# Side-chain preferences at a minibinder interface with a Gordonia DUF4254 protein

The target, a DUF4254 domain-containing protein from Gordonia, is modelled with this sequence: MSSSAPPGPRDLNGRVVEQGRLARLRSRLRPRAGAGPLTLDERVEVVARSDDDAIASSVALDASSWRAADEVILRHVVEVPPDRRAAAAAVAALDGYESVDDERWGPRPAPRDDRLVVLVLARVQLLDAMHLSQERSRMASLGSRHGGFAREWAVLQRPPL

The starting design is a 63-residue minibinder: SKEEIRELFDILAEIFGEKKFFELFERFFFSLLRRIRESGSEDYEDKEDALYELKFFYFEFMR

Predicted structure:
């Protein structure tokens, strides 16, 4: 559980970055709405996505409008048995993922396996192909260890100016 | 051994280039993971754990 203060920017692993003294001063002197660290409740659009494990992370990102210099919301859809959802979400939270239960990004997908339920996990971070690949692996492991599977991922960013 | 795996990664990265090797390795990883899950093998979790350890080692190699 984070503090009530807004978090700073996040790195390639989703961890809040400590800013230097000069950077913090500049941030305080020139705050801009919509230009600060990305949050999960902001207006965003899907810039890359896949539910096909045969598509390499680098291929998907290269074919997309993803902007590497800007933070993303990395979103995963995982399906797990209903009685394992809370445990899976708790494990994902150890890596900074929030379970998103509302329809901020559209209607919740119906599960592909009717014995499972959908768990939507999201985290703000910088991204590159290597770290996308690592998070895809993390979610595949999460699904498997909780009796389910990782279904799809998406990269969301603020619309371009 | 880890030394032998690193040598293999070095050779493959030289042959294909680091970008292409990464793409091939990731696709291979997910393809094999799917096959293990679909096999119904009773040692499925041990096979998955070994595969995840290989990918973790690969990630460290590419740092």
């Amino acid at each position: 559980m984070s503090s009530s203060a807004p978090p700073g920017p996040r790195d390639l692993n989703g961890r809040v970055v400590e800013q230097g003294r000069l950077a913090r001063l500049r941030s305080r002197l020139r705050p801009r709405a919509g230009a600060g660290p990305l949050t999960l409740d902001e207006r965003v659009e899907v810039v890359a996505r896949s539910d096909d494990d045969a598509i390499a992370s680098s291929v998907a990102l290269d074919a997309s409008s993803w902007r590497a210099a800007d933070e993303v919301i990395l979103r995963h859809v995982v399906e797990v048995p209903p009685d394992r959802r809370a445990a899976a979400a708790a494990v994902a939270a150890l890596d900074g993922y929030e379970s998103v239960d509302d329809e901020r990004w559209g209607p919740r997908p119906a599960p592909r396996d009717d014995r499972l339920v959908v768990l939507v996990l999201a985290r703000v971070q910088l991204l590159d192909a290597m770290h996308l690949s690592q998070e895809r692996s993390r979610m595949a492991s999460l699904g498997s260890r909780h009796g389910g599977f990782a279904r799809e991922w998406a990269v969301l960013q603020r619309p371009p100016l | 051994s880890k030394e032998e795996i690193r040598e293999l990664f070095d050779i493959l990265a030289e042959i294909f280039g680091e970008k292409k090797f990464f793409e091939l390795f990731e696709r291979f990883f997910f393809s094999l993971l799917r096959r293990i899950r679909e096999s119904g093998s009773e040692d499925y979790e041990d096979k998955e754990d070994a595969l995840y350890e290989l990918k973790f080692f690969y990630f460290e190699f590419m740092r």

The site joins two stretches of the target, roughly D53 to D62 and A129 to R145, both rich in serine. From binder helix 2, F22 lies against target S58, A129, M130 and S133, while E26 hydrogen-bonds to target S57 and S133 and forms a salt bridge with R136. Binder helix 3 runs along the second stretch, pairing D49 with target R145 at one end and gathering Y58, F59 and M62 around target M130 at the other.

All structures and changes in binding described here are computed, not measured. Each candidate is made from, and compared with, the baseline, meaning the best design so far.

## The M130 patch and the face of helix 2

The M62F variant is predicted to bind about as tightly as the baseline. Methionine rests on target M130, whereas the stiffer phenylalanine only grazes it, which suggests that this contact contributes little. M62 stays.

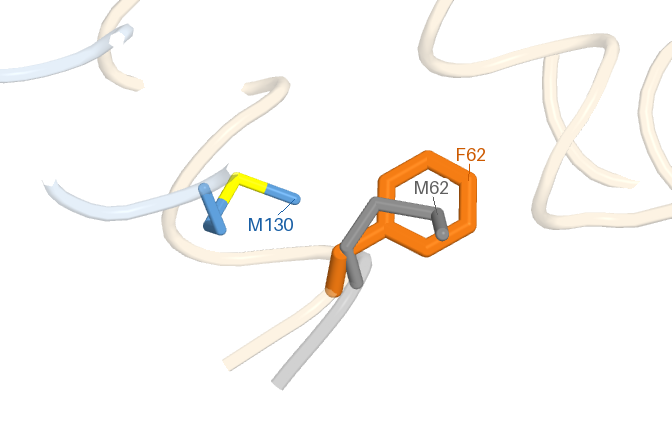
M62F beside target M130, with the old side chain gray, the new one orange and target residues blue. These views use one predicted model apiece and draw its polar contacts as dashes; the text goes by what most predictions agree on, which may be fewer bonds.

Bearing F22W+R34L, the binder is expected to bind far less strongly. It cannot be placed reliably, so its new contacts are unknown. Tryptophan may crowd the space that F22 fills, and leucine cannot reproduce the salt bridge from R34 to target D53.

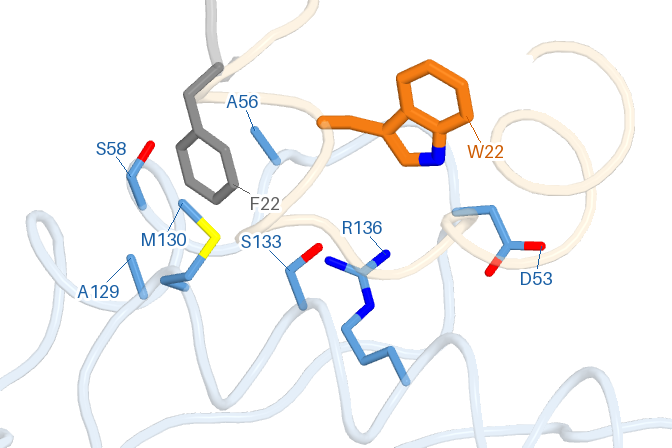
F22W laid onto the baseline pose, near target S58, A129, M130 and S133.

Predicted binding, given F30L+Y52F+F59K, drops sharply, and the pose becomes uncertain. In the baseline, these three rings cover target D53, R136 and S137 (F30), S137 and S141 (Y52), and M130, H131 and Q134 (F59). Reduced packing, loss of the tyrosine's hydrogen bond to the target S141 backbone, or a charge beside target M130 could each be responsible.

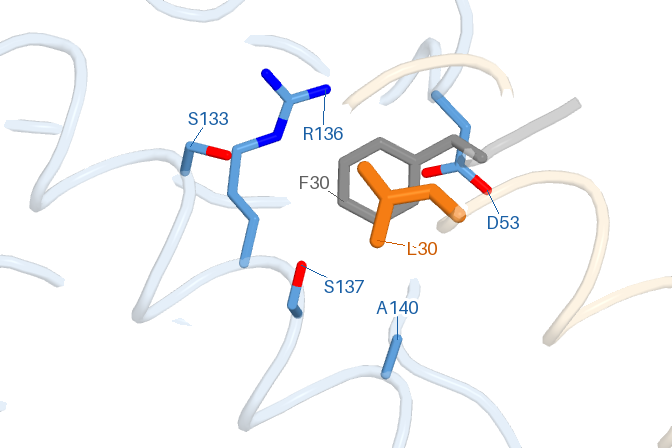
F30L near target D53, R136 and S137.

The F22K+E26D candidate is modelled as binding far less tightly, with no dependable pose. Lysine brings charge to a largely nonpolar contact. Aspartate keeps the charge of E26 but is one carbon shorter, and may fail to reach target S57, S133 and R136 together.

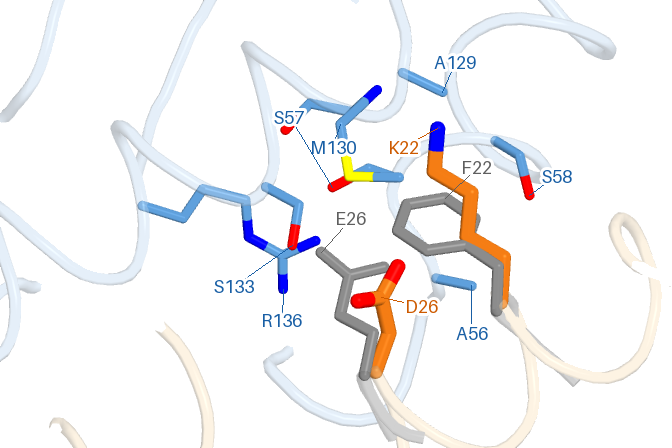
F22K+E26D laid onto the baseline pose, near target S57, M130, S133 and R136.

With R37V, the binder is predicted to bind much less strongly. R37 only brushes target A140 and S144, and the variant's placement is unresolved, so the contacts do not explain so large a loss. Valine's short reach and poor fit to helices are possible causes.

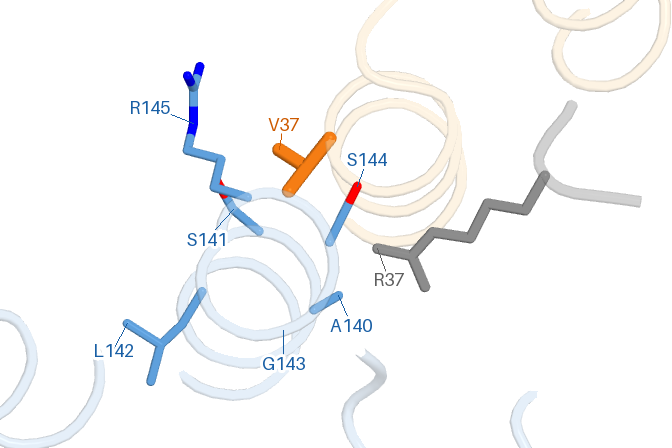
R37V laid onto the baseline pose, beside target A140 to R145.

Computed binding drops with F22V+R27K. No trustworthy pose emerges, but valine offers less surface than F22, and lysine may not preserve R27's packing against target A56 or its hydrogen bond to the A54 backbone. The starting design remains the baseline.

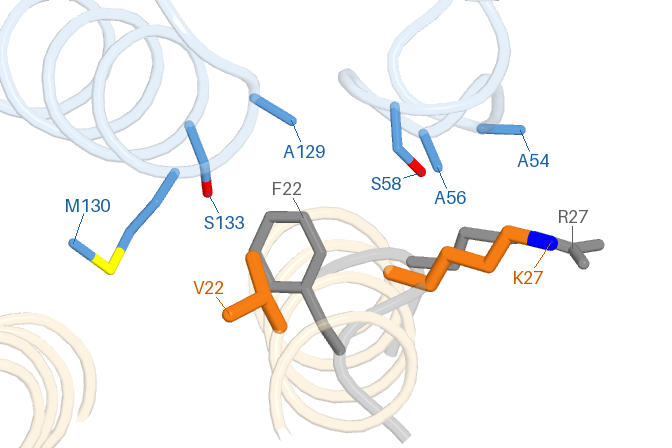
F22V+R27K near target A54, A56, A129 and M130.

## The S144 end and binder position 22

The E45L+F61E variant is predicted to bind far more tightly than the baseline. E45 has no lasting contact, whereas L45 settles against target S144; position 61 stays off the target either way. Binder R37 and K55 gain hydrogen bonds to target S144 and Q134, respectively, while M62 leaves target M130. Leucine plausibly extends the packed surface, although neither swap is tested alone. Both are carried forward.

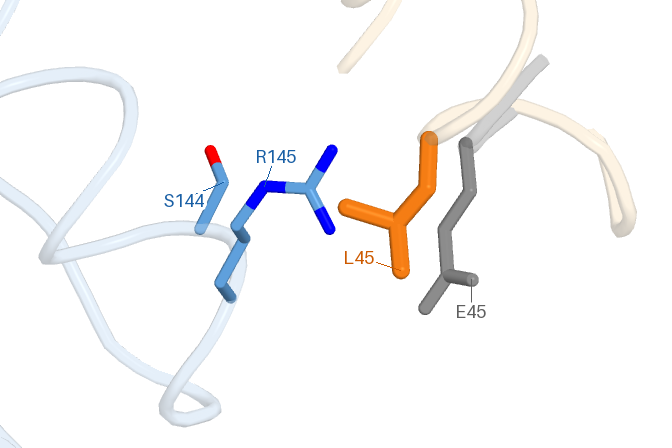
E45L beside target S144 and R145.

Bearing L8I+D10E+F22M, the binder is expected to bind more strongly. The two helix 1 positions form no persistent target contact. M22 retains target A129 and M130 but gives up S133, and its flexible, nonpolar chain may suit that patch. Binder R37 gains a hydrogen bond to the target A140 backbone, while K55 loses those to target Q134 and S137. The credit cannot be divided, and all three swaps enter the baseline.

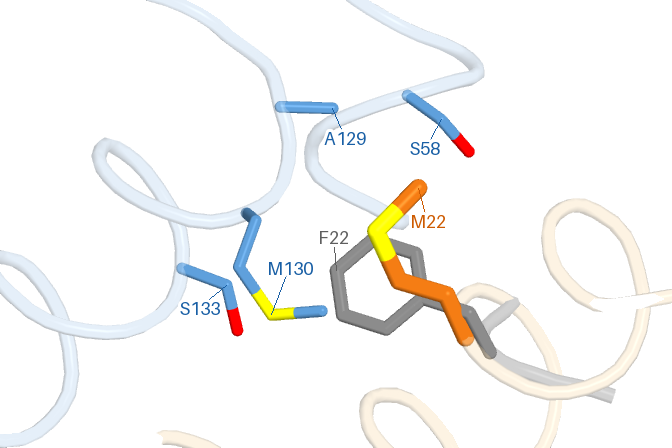
F22M near target S58, A129, M130 and S133.

Predicted binding, given M22V+A50E, falls steeply. The shorter valine reaches target M130 but not A129, and position 50 remains out of contact. Helix 3 also appears to shift: Y58 leaves target M130 and K55 loses its bond to the target S133 backbone. New packing by binder F56 on target S137 and R138, and by R63 on target H131, evidently does not compensate.

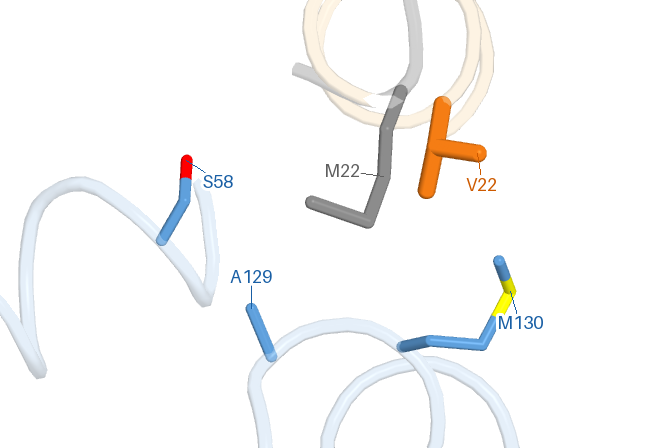
M22V near target S58, A129 and M130.

The E23N+R37Y candidate is computed to bind far less tightly, and its position on the target is unclear. E23 lies against target A56 and V59, while R37 now hydrogen-bonds to target A140 and S144. Asparagine shortens the first side chain, and a rigid tyrosine is unlikely to mimic arginine's several hydrogen-bond donors.

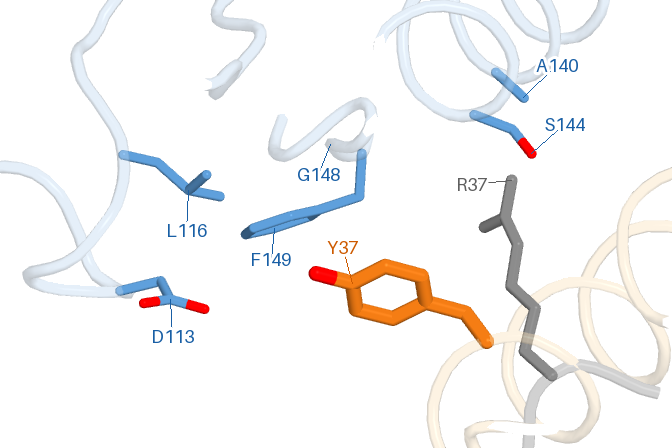
R37Y near target A140, S144, G148 and F149.

## Helix 3 and its neighbours on helix 2

Carrying L51I+E53L+F57Y, the binder is predicted to bind much less strongly, without a reliable pose. None of the original residues holds a steady contact with the target, so any explanation is indirect, perhaps a change in how the binder's helices pack together.

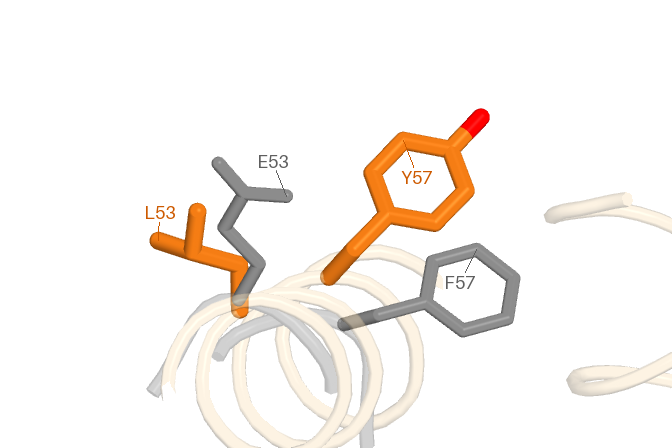
E53L+F57Y laid onto the baseline pose, with no target residue close enough to draw.

Modelled binding, given F57Y alone, drops sharply. Neither ring engages the target, yet binder M22 loses target A129 and Y58 loses target M130, while E23 gains a hydrogen bond to target S58. The added hydroxyl may disturb the packing that positions the binding face.

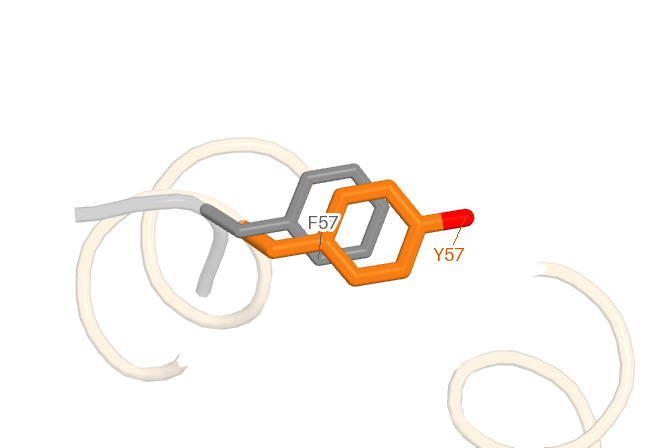
F57Y, with no target residue close enough to draw.

The F25G+F57Y+R63Q variant is expected to bind far less tightly and cannot be placed with confidence. Of the original residues, only R63 even skims the target, at M130. F57Y is already costly alone, and glycine may further destabilize helix 2.

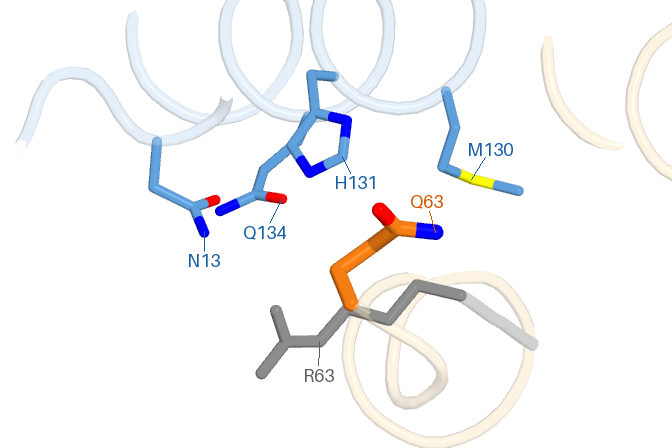
R63Q near target N13, M130, H131 and Q134.

With F30H+E48N, the binder is computed to bind much less strongly, again with an uncertain pose. Histidine is smaller and more polar than the ring that lies against target D53 and R136. Asparagine may be too short to keep the hydrogen bond from E48 to target S144.

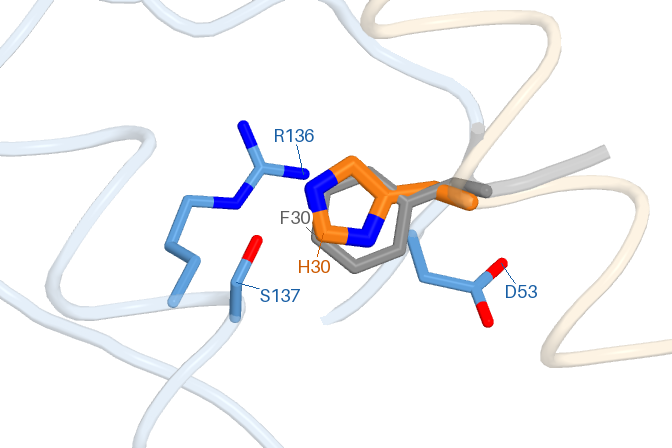
F30H near target D53, R136 and S137.

Predicted binding falls steeply with M22Y+Y58W. Y22 keeps target M130 but loses A129, and W58 fails to retain the tyrosine's contact with target M130. Although binder Y52 gains packing on target S137, the larger side chains seem to fit poorly around M130. The baseline is unchanged.

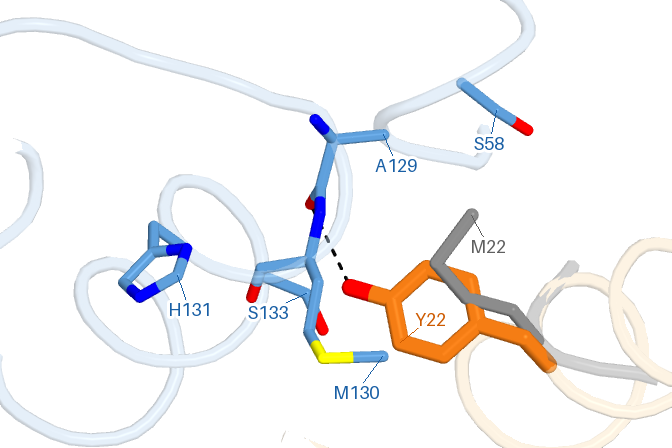
M22Y near target S58, A129, M130 and S133.

## The rim of the interface and beyond

The Y44A variant is predicted to bind more tightly than the baseline. Y44 only grazes target S144, and alanine makes no stable contact. Binder Y52 gains a hydrogen bond to that serine, while R27 comes away from target A56. Removing the bulky ring may let this end of helix 3 seat better, and the swap is kept.

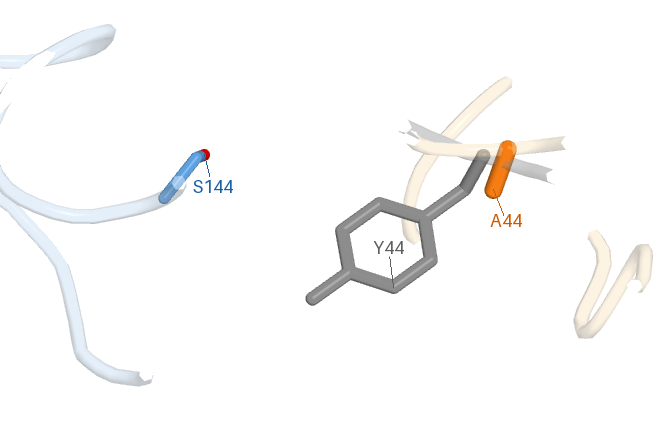
Y44A beside target S144.

Bearing E53L, the binder is expected to bind far less strongly. E53 has no regular partner on the target and the variant's pose is unresolved, so contacts offer no explanation. Like F57Y, this swap is costly even outside the earlier triple.

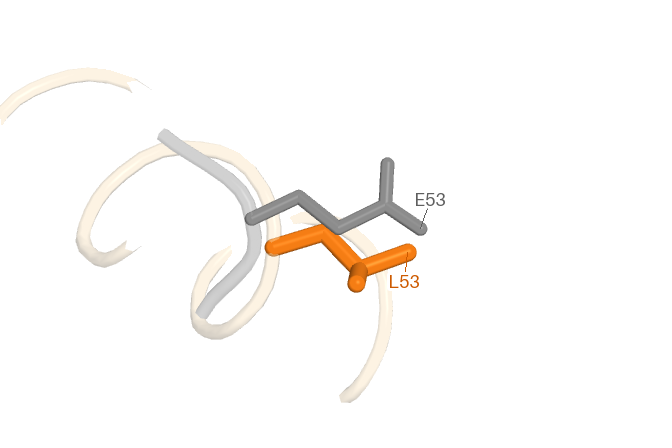
E53L, with no target residue close enough to draw.

Computed binding, given A13Y, drops. Neither side chain at this helix 1 position engages the target, but binder M22 loses target A129 as M62 regains target M130. The added bulk may nudge the neighbouring helices, and A13 stays.

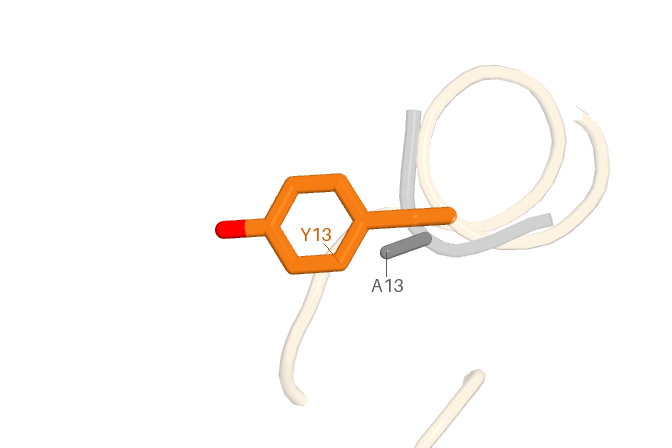
A13Y, with no target residue close enough to draw.

## The interface as a whole

The best design carries L8I+D10E+F22M+Y44A+E45L+F61E. Its interface is modelled with confidence, and it is predicted to bind far more tightly than the starting design.

Its sequence is: SKEEIREIFEILAEIFGEKKFMELFERFFFSLLRRIRESGSEDALDKEDALYELKFFYFEEMR

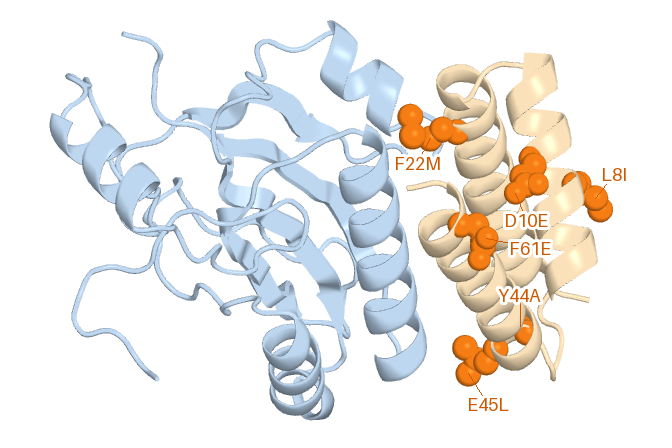
The final complex, with the target pale blue, the binder pale orange and side chains that differ from the start as orange spheres.

The predictions favor a binder that packs against both ends of the site and supplies hydrogen bonds to its serines. Around target M130, they favor methionine at binder position 22, reaching target A129 as well, together with aromatic Y58 and F59. In the middle, the preferred design keeps a full-length glutamate at 26 for target S57, S133 and R136, phenylalanines at 29 and 30 for packing, and K55 for target S133. Around target A140 and S144, it uses a long donor in R37, a nonpolar L45, hydrogen bonds from E48 and Y52, and a small residue at 44. Salt bridges from binder K19 to target D62 and binder D49 to target R145 persist, though neither is tested.

Single swaps argue against valine at 37, and against leucine at 53 or tyrosine at 13 or 57, although those three positions have no steady target contact. Combined swaps argue, less decisively, against valine, lysine, tyrosine or tryptophan at 22 and against shortening the side chains at 23, 26, 30 and 48. The predictions thus favor preserving the residues behind the binding face as carefully as those on it.